Mutational analysis of a minibinder against a Myxococcia protein

The target was a limonene-1,2-epoxide hydrolase domain-containing protein from Myxococcia.

Target sequence: MPSTSNTPTDSTATRSAQQIVEAFVSALERLDYDAAIALAGDDIRWVNYPWTTSRNKRQFEKALRLMFGDATRFEVQYSDIHERGDGVVYTDRVDIFEGGGMKMTLPVQGEFRVRDGRIVEWVDRFSWAKLVGQIGRSLPAILKHRLGR

Starting binder sequence: SNDEEEVKKLFKEVMKLFAQGDKEKVEKVLEEWYKKAKGDFKDFIKSLLKELKSPDFNFIEFVHLFKEFFASLN

Predicted complex (target, then binder):
């Protein structure tokens, strides 16, 4: 008698590391900070290279809400996203942010590490010259946003 | 205002040093500005130094301190 062996479909199947990162980015694009924070590990390390932005979930939530608190738009346009093994996801993307008197379009190379369905490390690399330039050109609008909208 | 111009000048100087990744130079620049500053501007620089030296240093919170102080000038 030939034996049949069916691998049962797991209805609680673990999402891939790439799926976790895409869900996280999608939550940010919806400005759904609770959903984004729920995908962060307790010891999440967030780095805007070479500067550490958070070393735990409490700091991560504070920093995220400060960055996105005035946001009216956040959009990510991937040119590349792929897994490299060991829970690491690389992204090559453009981030488009509007809010709080600031408008920013920034090419970013990001590296995420996922463990147990949560992001434990997020490292973004980008041109500081472009970032500083865009913040500097936005200073008058940033000041006026606080005063009158 | 004079404070607004000073804050813009400090912001540009500090952010260029951040772009270089040189925390020690940022700290040194803030200390030199602190020595010369007065009033609310001096207190602001003190808060920047406190955040920069914190083991929980948070770049986004550091930048946010500039935004809050800019707002307070109007």
């Amino acid at each position: 008698m030939p034996s049949t062996s069916n691998t049962p479909t797991d209805s609680t199947a673990t999402r891939s590391a790439q799926q976790i990162v895409e869900a996280f980015v999608s939550a940010l694009e919806r400005l759904d900070y609770d959903a984004a924070i729920a995908l962060a590990g307790d010891d999440i390390r967030w780095v805007n290279y070479p500067w550490t932005t958070s070393r735990n979930k409490r700091q991560f939530e504070k920093a995220l809400r400060l960055m996105f608190g005035d946001a009216t738009r956040f959009e990510v346009q991937y040119s590349d996203i792929h897994e490299r093994g060991d829970g690491v996801v690389y992204t090559d993307r453009v981030d488009i942010f509007e809010g709080g008197g600031m408008k920013m379009t920034l090419p970013v190379q990001g590296e995420f590490r996922v463990r147990d369905g949560r992001i434990v490390e997020w490292v973004d690399r980008f041109s500081w010259a472009k970032l500083v330039g865009q913040i500097g050109r936005s200073l008058p609008a940033i000041l006026k946003h606080r005063l009158g909208r | 205002s004079n404070d607004e111009e000073e804050v813009k000048k400090l912001f540009k100087e500090v952010m260029k040093l951040f772009a270089q990744g040189d925390k020690e130079k940022v700290e040194k620049v803030l200390e030199e500005w602190y020595k010369k500053a007065k009033g609310d501007f001096k207190d602001f620089i003190k808060s920047l130094l406190k955040e920069l030296k914190s083991p929980d240093f948070n770049f986004i919170e550091f930048v946010h301190l500039f935004k809050e102080f800019f707002a307070s000038l109007n």

All structures and outcomes described here were predicted by modelling, and none was tested experimentally.

1. The first variant, F18N/A19M, altered binder helix 1, where Phe18 lay against target Trp51 and made a backbone hydrogen bond to it, and Ala19 touched target Trp128. The double mutation was predicted to compromise affinity, and the starting design remained the running best. The variant could not be placed reliably on the target. Losing an aromatic partner for Trp51 or crowding Trp128 could each have been responsible.

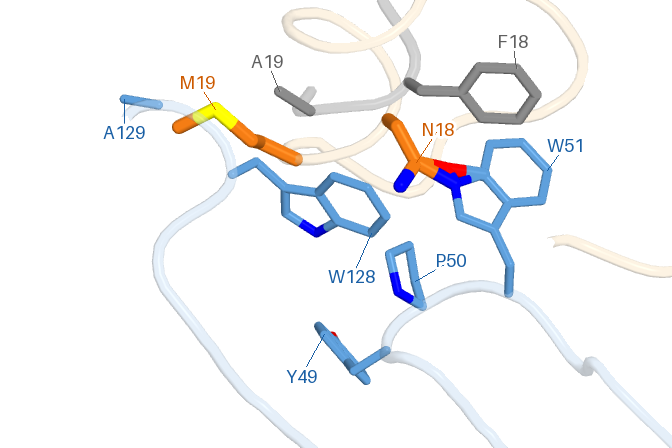
F18N/A19M, with old side chains in gray, new ones in orange, and target residues, including Trp51 and Trp128, in blue. Throughout, dashed lines are the polar contacts of just the one model drawn; some don't hold up in repeat predictions, and the text doesn't count them.

2. In binder helix 4, K67F/A71G replaced a lysine that formed a salt bridge with target Asp70 and an alanine that touched target Arg146. The pair improved predicted binding and was carried forward. Phe67 settled against target Met102, Ile142 and Arg146, Gly71 only grazed target Arg146 and Leu147, and binder Asn74 lost contact with Leu147. Burying the ring plausibly outweighed the lost salt bridge, although this variant did not separate the two mutations.

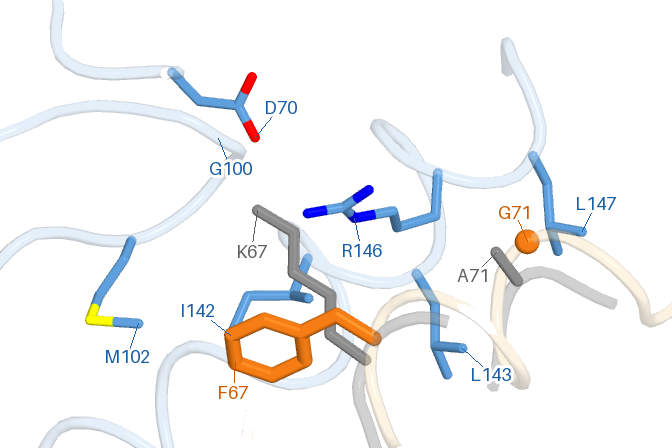
K67F/A71G among target Asp70, Met102, Ile142, Arg146 and Leu147.

3. K35E reversed the charge of a lysine in binder helix 2 that had no stable contact with the target. The bottom line on K35E was essentially unaffected predicted binding, and it was not kept. The glutamate found no partner either, probably because it lay too far from the interface.

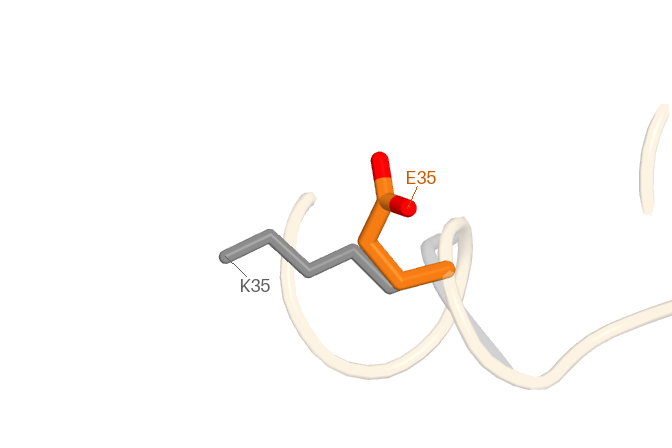
K35E, with no target residue near enough to be drawn.

4. M15L changed a methionine in binder helix 1 that rested on target Val132. Grafting M15L onto the running best improved its modelled grip on the target, and the mutation was retained. Leu15 kept the Val132 contact and also reached target Ile135. The branched, less flexible side chain probably fitted this aliphatic helix surface more closely.

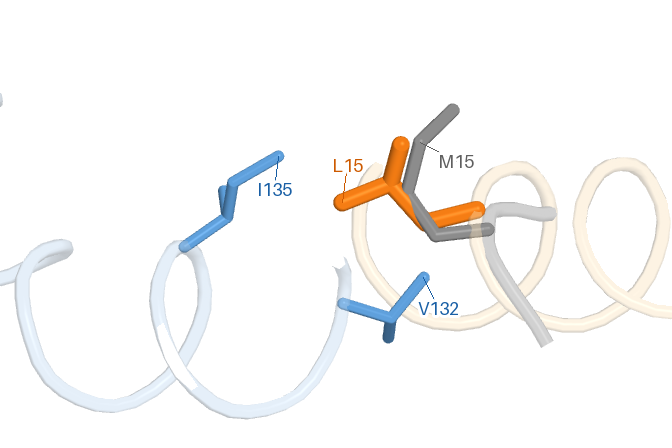
M15L beside target Val132 and Ile135.

5. F11W/F18N replaced two rings in binder helix 1: Phe11, which touched target Ile135 and Leu139, and Phe18, which touched target Trp51. The double mutation was predicted to compromise affinity severely and was discarded. No dependable bound arrangement emerged. Both variants containing F18N had now behaved this way, which cast suspicion on the small, polar asparagine. However, F18N was never tried alone, and the bulkier Trp11 may also have fitted poorly.

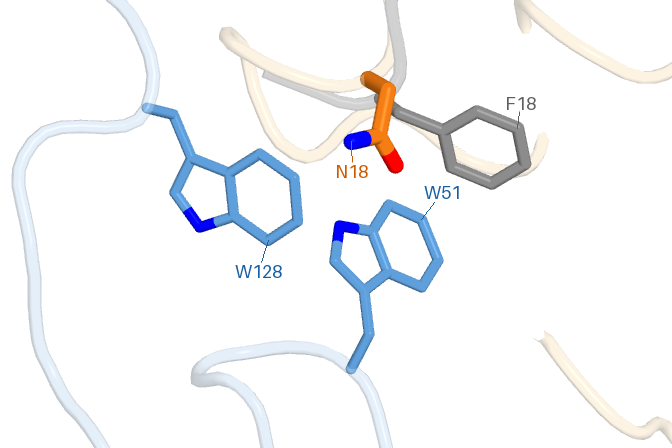
F18N near target Trp51 and Trp128, with the variant superimposed on the earlier design's pose.

6. E4F/F67M exchanged binder Glu4, which formed a salt bridge with target Arg149, and binder Phe67, which lay against target Met102, Ile142 and Arg146. The pair weakened predicted binding and was dropped. Phe4 touched target Leu143, which binder Lys8 no longer reached, while Met67 merely brushed target Leu139, Ile142 and Arg146. Binder Phe57 gained contact with target Trp51. The cost could have come from the lost salt bridge, looser packing at position 67, or both.

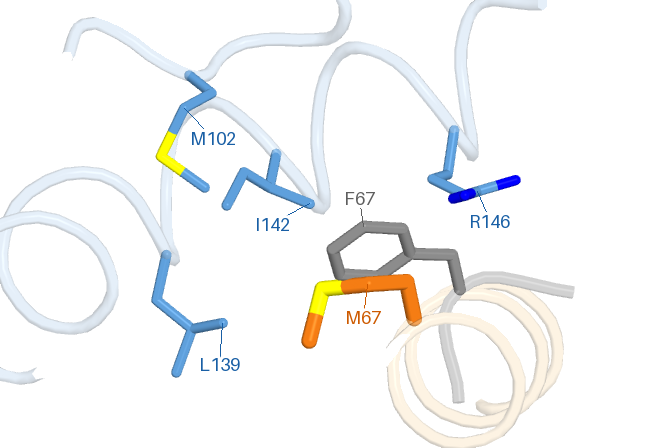
F67M among target Met102, Leu139, Ile142 and Arg146.

7. K12L/V26I altered binder Lys12, which leaned on target Leu139 from helix 1, and binder Val26, in helix 2, which had no persistent target contact. The net result of K12L/V26I was improved predicted binding, making this the running best. Leu12 still touched Leu139, and binder Ile26 and Phe57 both gained contact with target Trp51. Leucine likely suited its nonpolar neighbour better than lysine had, and the extra carbon of isoleucine may have bridged a gap, but their contributions were not separated.

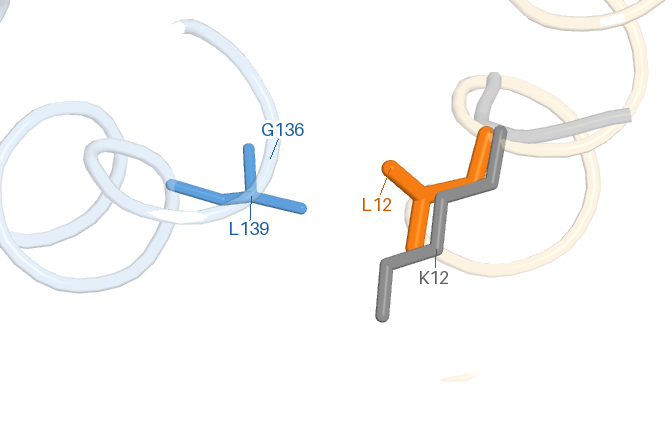
K12L beside target Gly136 and Leu139.

8. N58R/E61Y changed the binder's loop residue Asn58, which touched target Thr53 and hydrogen-bonded to its backbone, and helix 4 residue Glu61, which touched target Leu66 and formed a salt bridge with target Lys62. Adding the pair to the running best greatly loosened its predicted grip, and it was rejected. The binder shifted, bringing Arg58 against target Asp70 and Gly100, and Tyr61 against target Ile142 and Arg146. Binder Leu15 left target Val132, and binder Lys23 and Ile26 left target Trp51. The original polar pairings may therefore have held the binder in register.

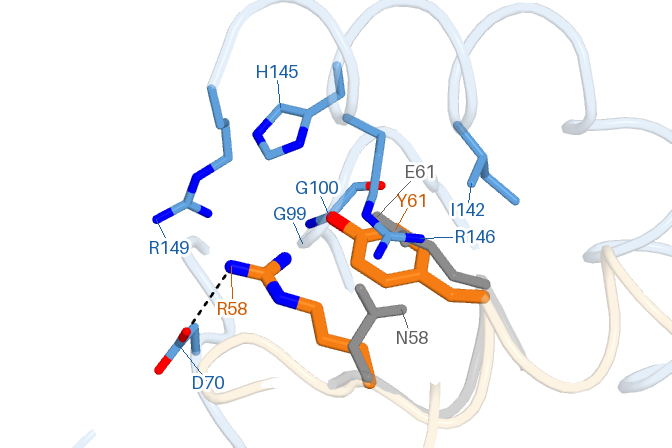
N58R/E61Y near target Asp70, Gly100, Ile142 and Arg146, with the old binder superimposed on the variant's pose.

9. F67W enlarged the binder ring that, in the running best, touched target Ile142 and Arg146. The F67W mutation was predicted to leave affinity about the same, so phenylalanine stayed. Trp67 met the same two residues, suggesting that either aromatic ring could serve and that extra bulk added little.

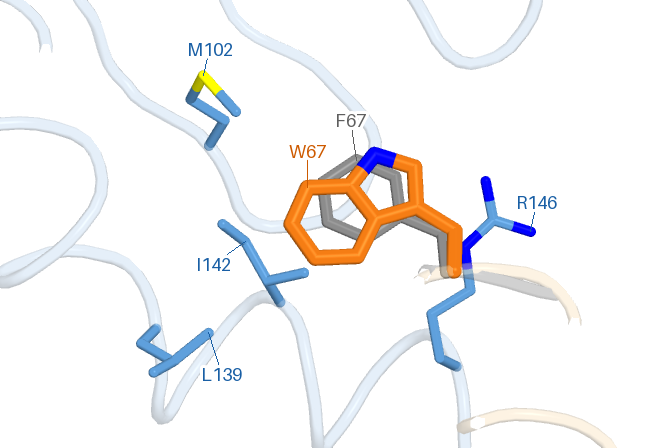
F67W among target Met102, Leu139, Ile142 and Arg146.

10. F67K restored the binder's original lysine in place of the ring lying against target Ile142 and Arg146. F67K weakened computed binding and was not adopted. Lys67 touched Arg146 and regained the salt bridge with target Asp70, and binder Phe18 reached target Trp128. However, binder Pro55, Phe59 and Ile60 lost contacts with target Arg55, Leu131 and Trp46, respectively. Because Gly71 remained, this reversion isolated the benefit of Phe67, whose packing was apparently worth more than the charge pair.

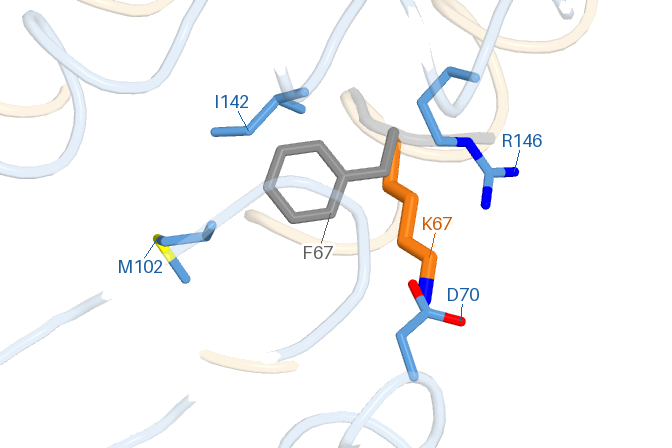
F67K among target Asp70, Met102, Ile142 and Arg146.

11. L12E/L15M replaced binder Leu12, which touched target Leu139, and binder Leu15, which spanned target Val132 and Ile135. The bottom line on L12E/L15M was poorer predicted binding, so both leucines stayed. Glu12 made no lasting contact, and Met15 reached only Val132. Among other changes, binder Phe11 lost target Leu139, while binder Phe67 gained target Ile135. The result agreed with the earlier preference for Leu15, and a charge at position 12 may have added to the cost.

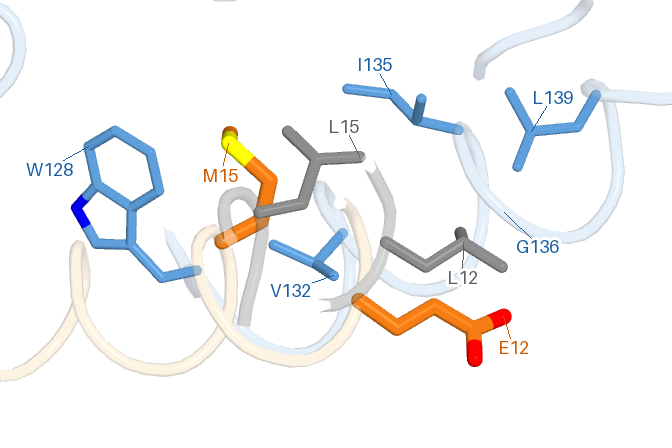
L12E/L15M facing target Trp128, Val132, Ile135 and Leu139.

12. K8A/L17G shortened two residues in binder helix 1: Lys8, which touched target Leu139 and Leu143, and Leu17, which had no consistent target partner. Grafting the pair onto the running best improved its predicted grip, and both mutations were kept. Ala8 only skimmed Leu139, and Gly17 scarcely reached target Trp51. Binder Glu4 gained contact with target Leu147, while binder Ile60 lost target Thr53. These contacts did not readily explain the gain, although removing a charge beside the target's leucines may have helped.

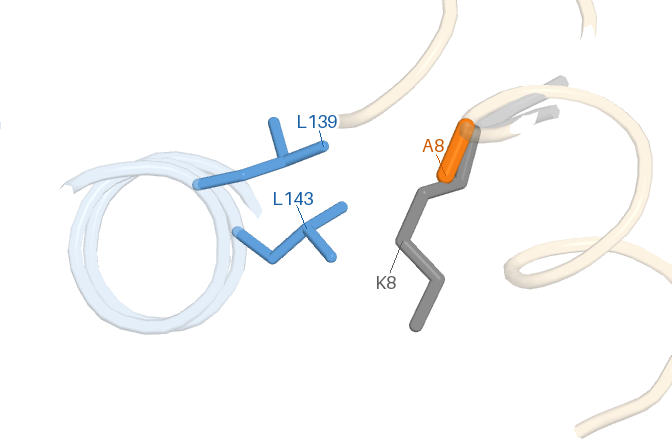
K8A beside target Leu139 and Leu143.

13. F67S put a small polar residue where binder Phe67 met target Met102, Ile142 and Arg146. The F67S mutation was predicted to compromise affinity and was set aside. Ser67 hydrogen-bonded to Arg146, but binder Phe59 and Phe70 lost their packing against target Leu131 and Leu139, respectively, and binder Asp56 lost its salt bridge with target Arg58. As with lysine, polar bonding seemed a poor substitute for a broad ring.

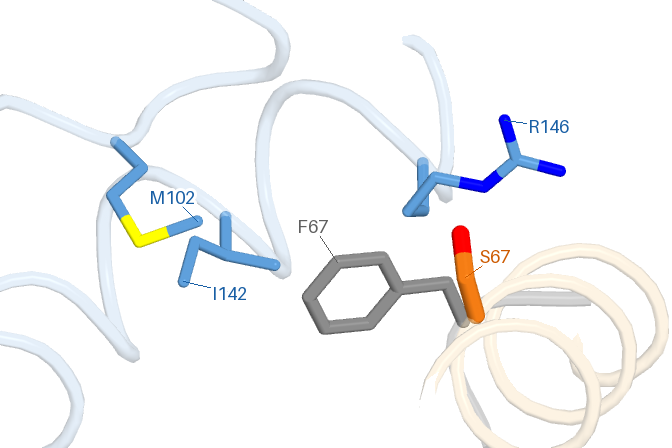
F67S among target Met102, Ile142 and Arg146.

14. K46E/L65M altered residues in binder helices 3 and 4, neither of which stably engaged the target. The pair had no appreciable effect on predicted binding and was not retained. The new side chains likewise stayed out of the interface, which probably explained the result.

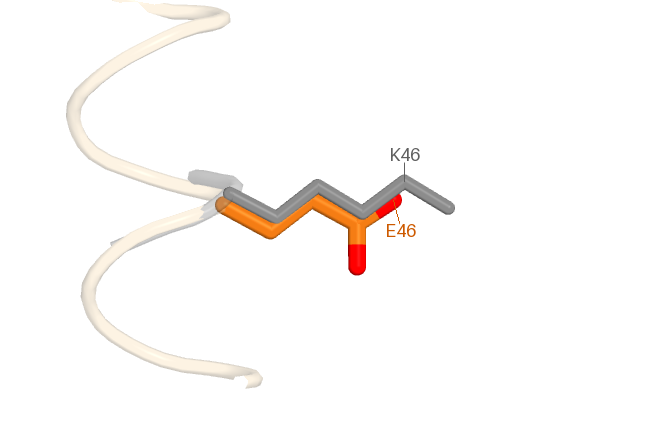
K46E, with no target residue within drawing distance.

15. K35E/K46E combined two charge reversals at binder lysines lacking regular target contacts. Overall, K35E/K46E left predicted binding about the same, and the running best stood. Neither glutamate engaged the target, although binder Ile60 regained target Thr53. Charge at these sites appeared to matter little.

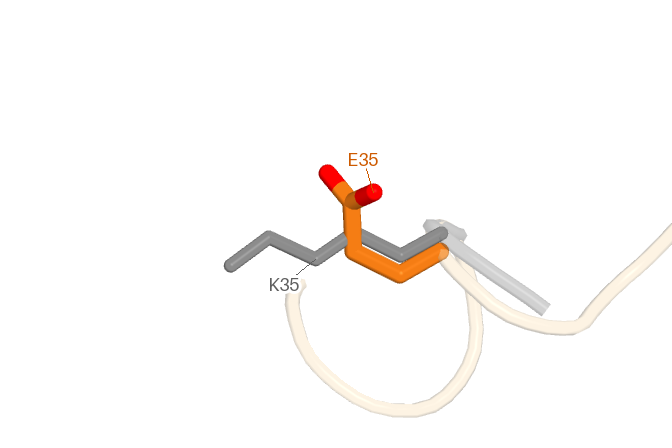
K35E in the K35E/K46E variant, with no target residue close enough to show.

16. D40K reversed the charge of an aspartate in binder helix 3 that had no sustained target contact. Introducing D40K into the running best left its modelled grip essentially unchanged, and it was not kept. Lys40 also lay clear of the target, presumably too distant to matter. The salt bridge between binder Asp56 and target Arg58 disappeared, suggesting that it was dispensable.

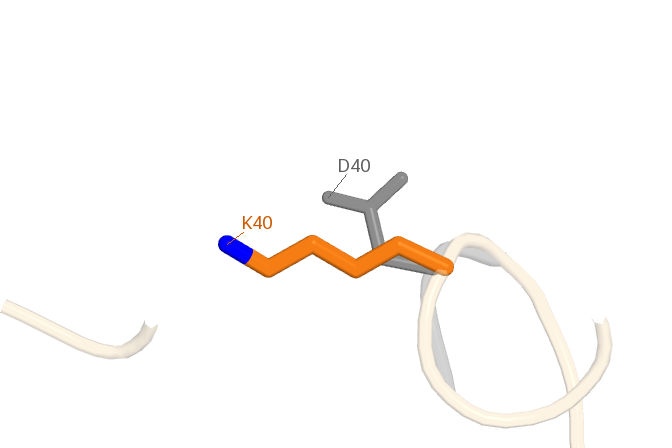
D40K, with no target residue near enough to appear.

The best design overall was variant 12, which carried K8A/K12L/M15L/L17G/V26I/K67F/A71G. It was predicted to bind far better than the starting design, and its interface was modelled with confidence.

Final binder sequence: SNDEEEVAKLFLEVLKGFAQGDKEKIEKVLEEWYKKAKGDFKDFIKSLLKELKSPDFNFIEFVHLFFEFFGSLN

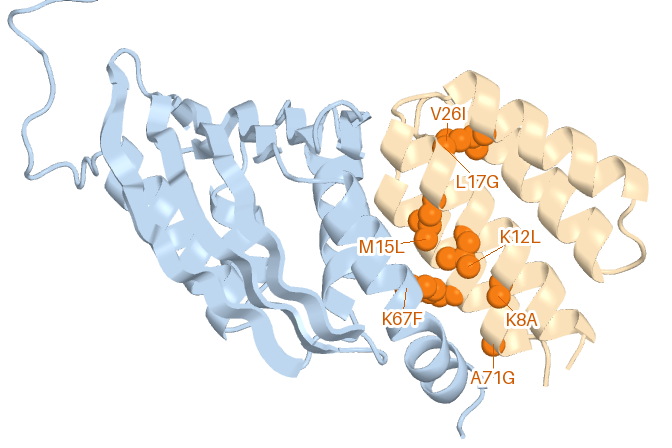
The final complex, with the target in pale blue, the binder in pale orange, and side chains differing from the start as orange spheres.

The predictions favored a binder that covered the target's nonpolar helical surface from Trp128 to Leu147. Binder Phe11, Leu12, Leu15, Ala19, Phe59 and Phe70 lined this surface, and Phe67 lay against target Met102, Ile142 and Arg146. The clearest preferences were for leucine over methionine at binder position 15 and for an aromatic ring at position 67. Target Trp51 formed another focus, surrounded by binder Phe18, Lys23, Ile26 and Phe57, while binder Ile60 met target Trp46, Ala63, Leu66 and Met67. Aliphatic residues at binder positions 12 and 26, and small ones at 8 and 17, were favored only as pairs.

The predictions also favored keeping binder Asn58 beside target Thr53, and the acidic binder residues Glu4 and Glu61 opposite target Arg149 and Lys62, although none was mutated alone. They argued against lysine or serine at binder position 67 and, less directly, against methionine there, asparagine at 18, tryptophan at 11 and glutamate at 12. Charge reversals at binder positions 35, 40 and 46, away from the interface, offered no predicted gain.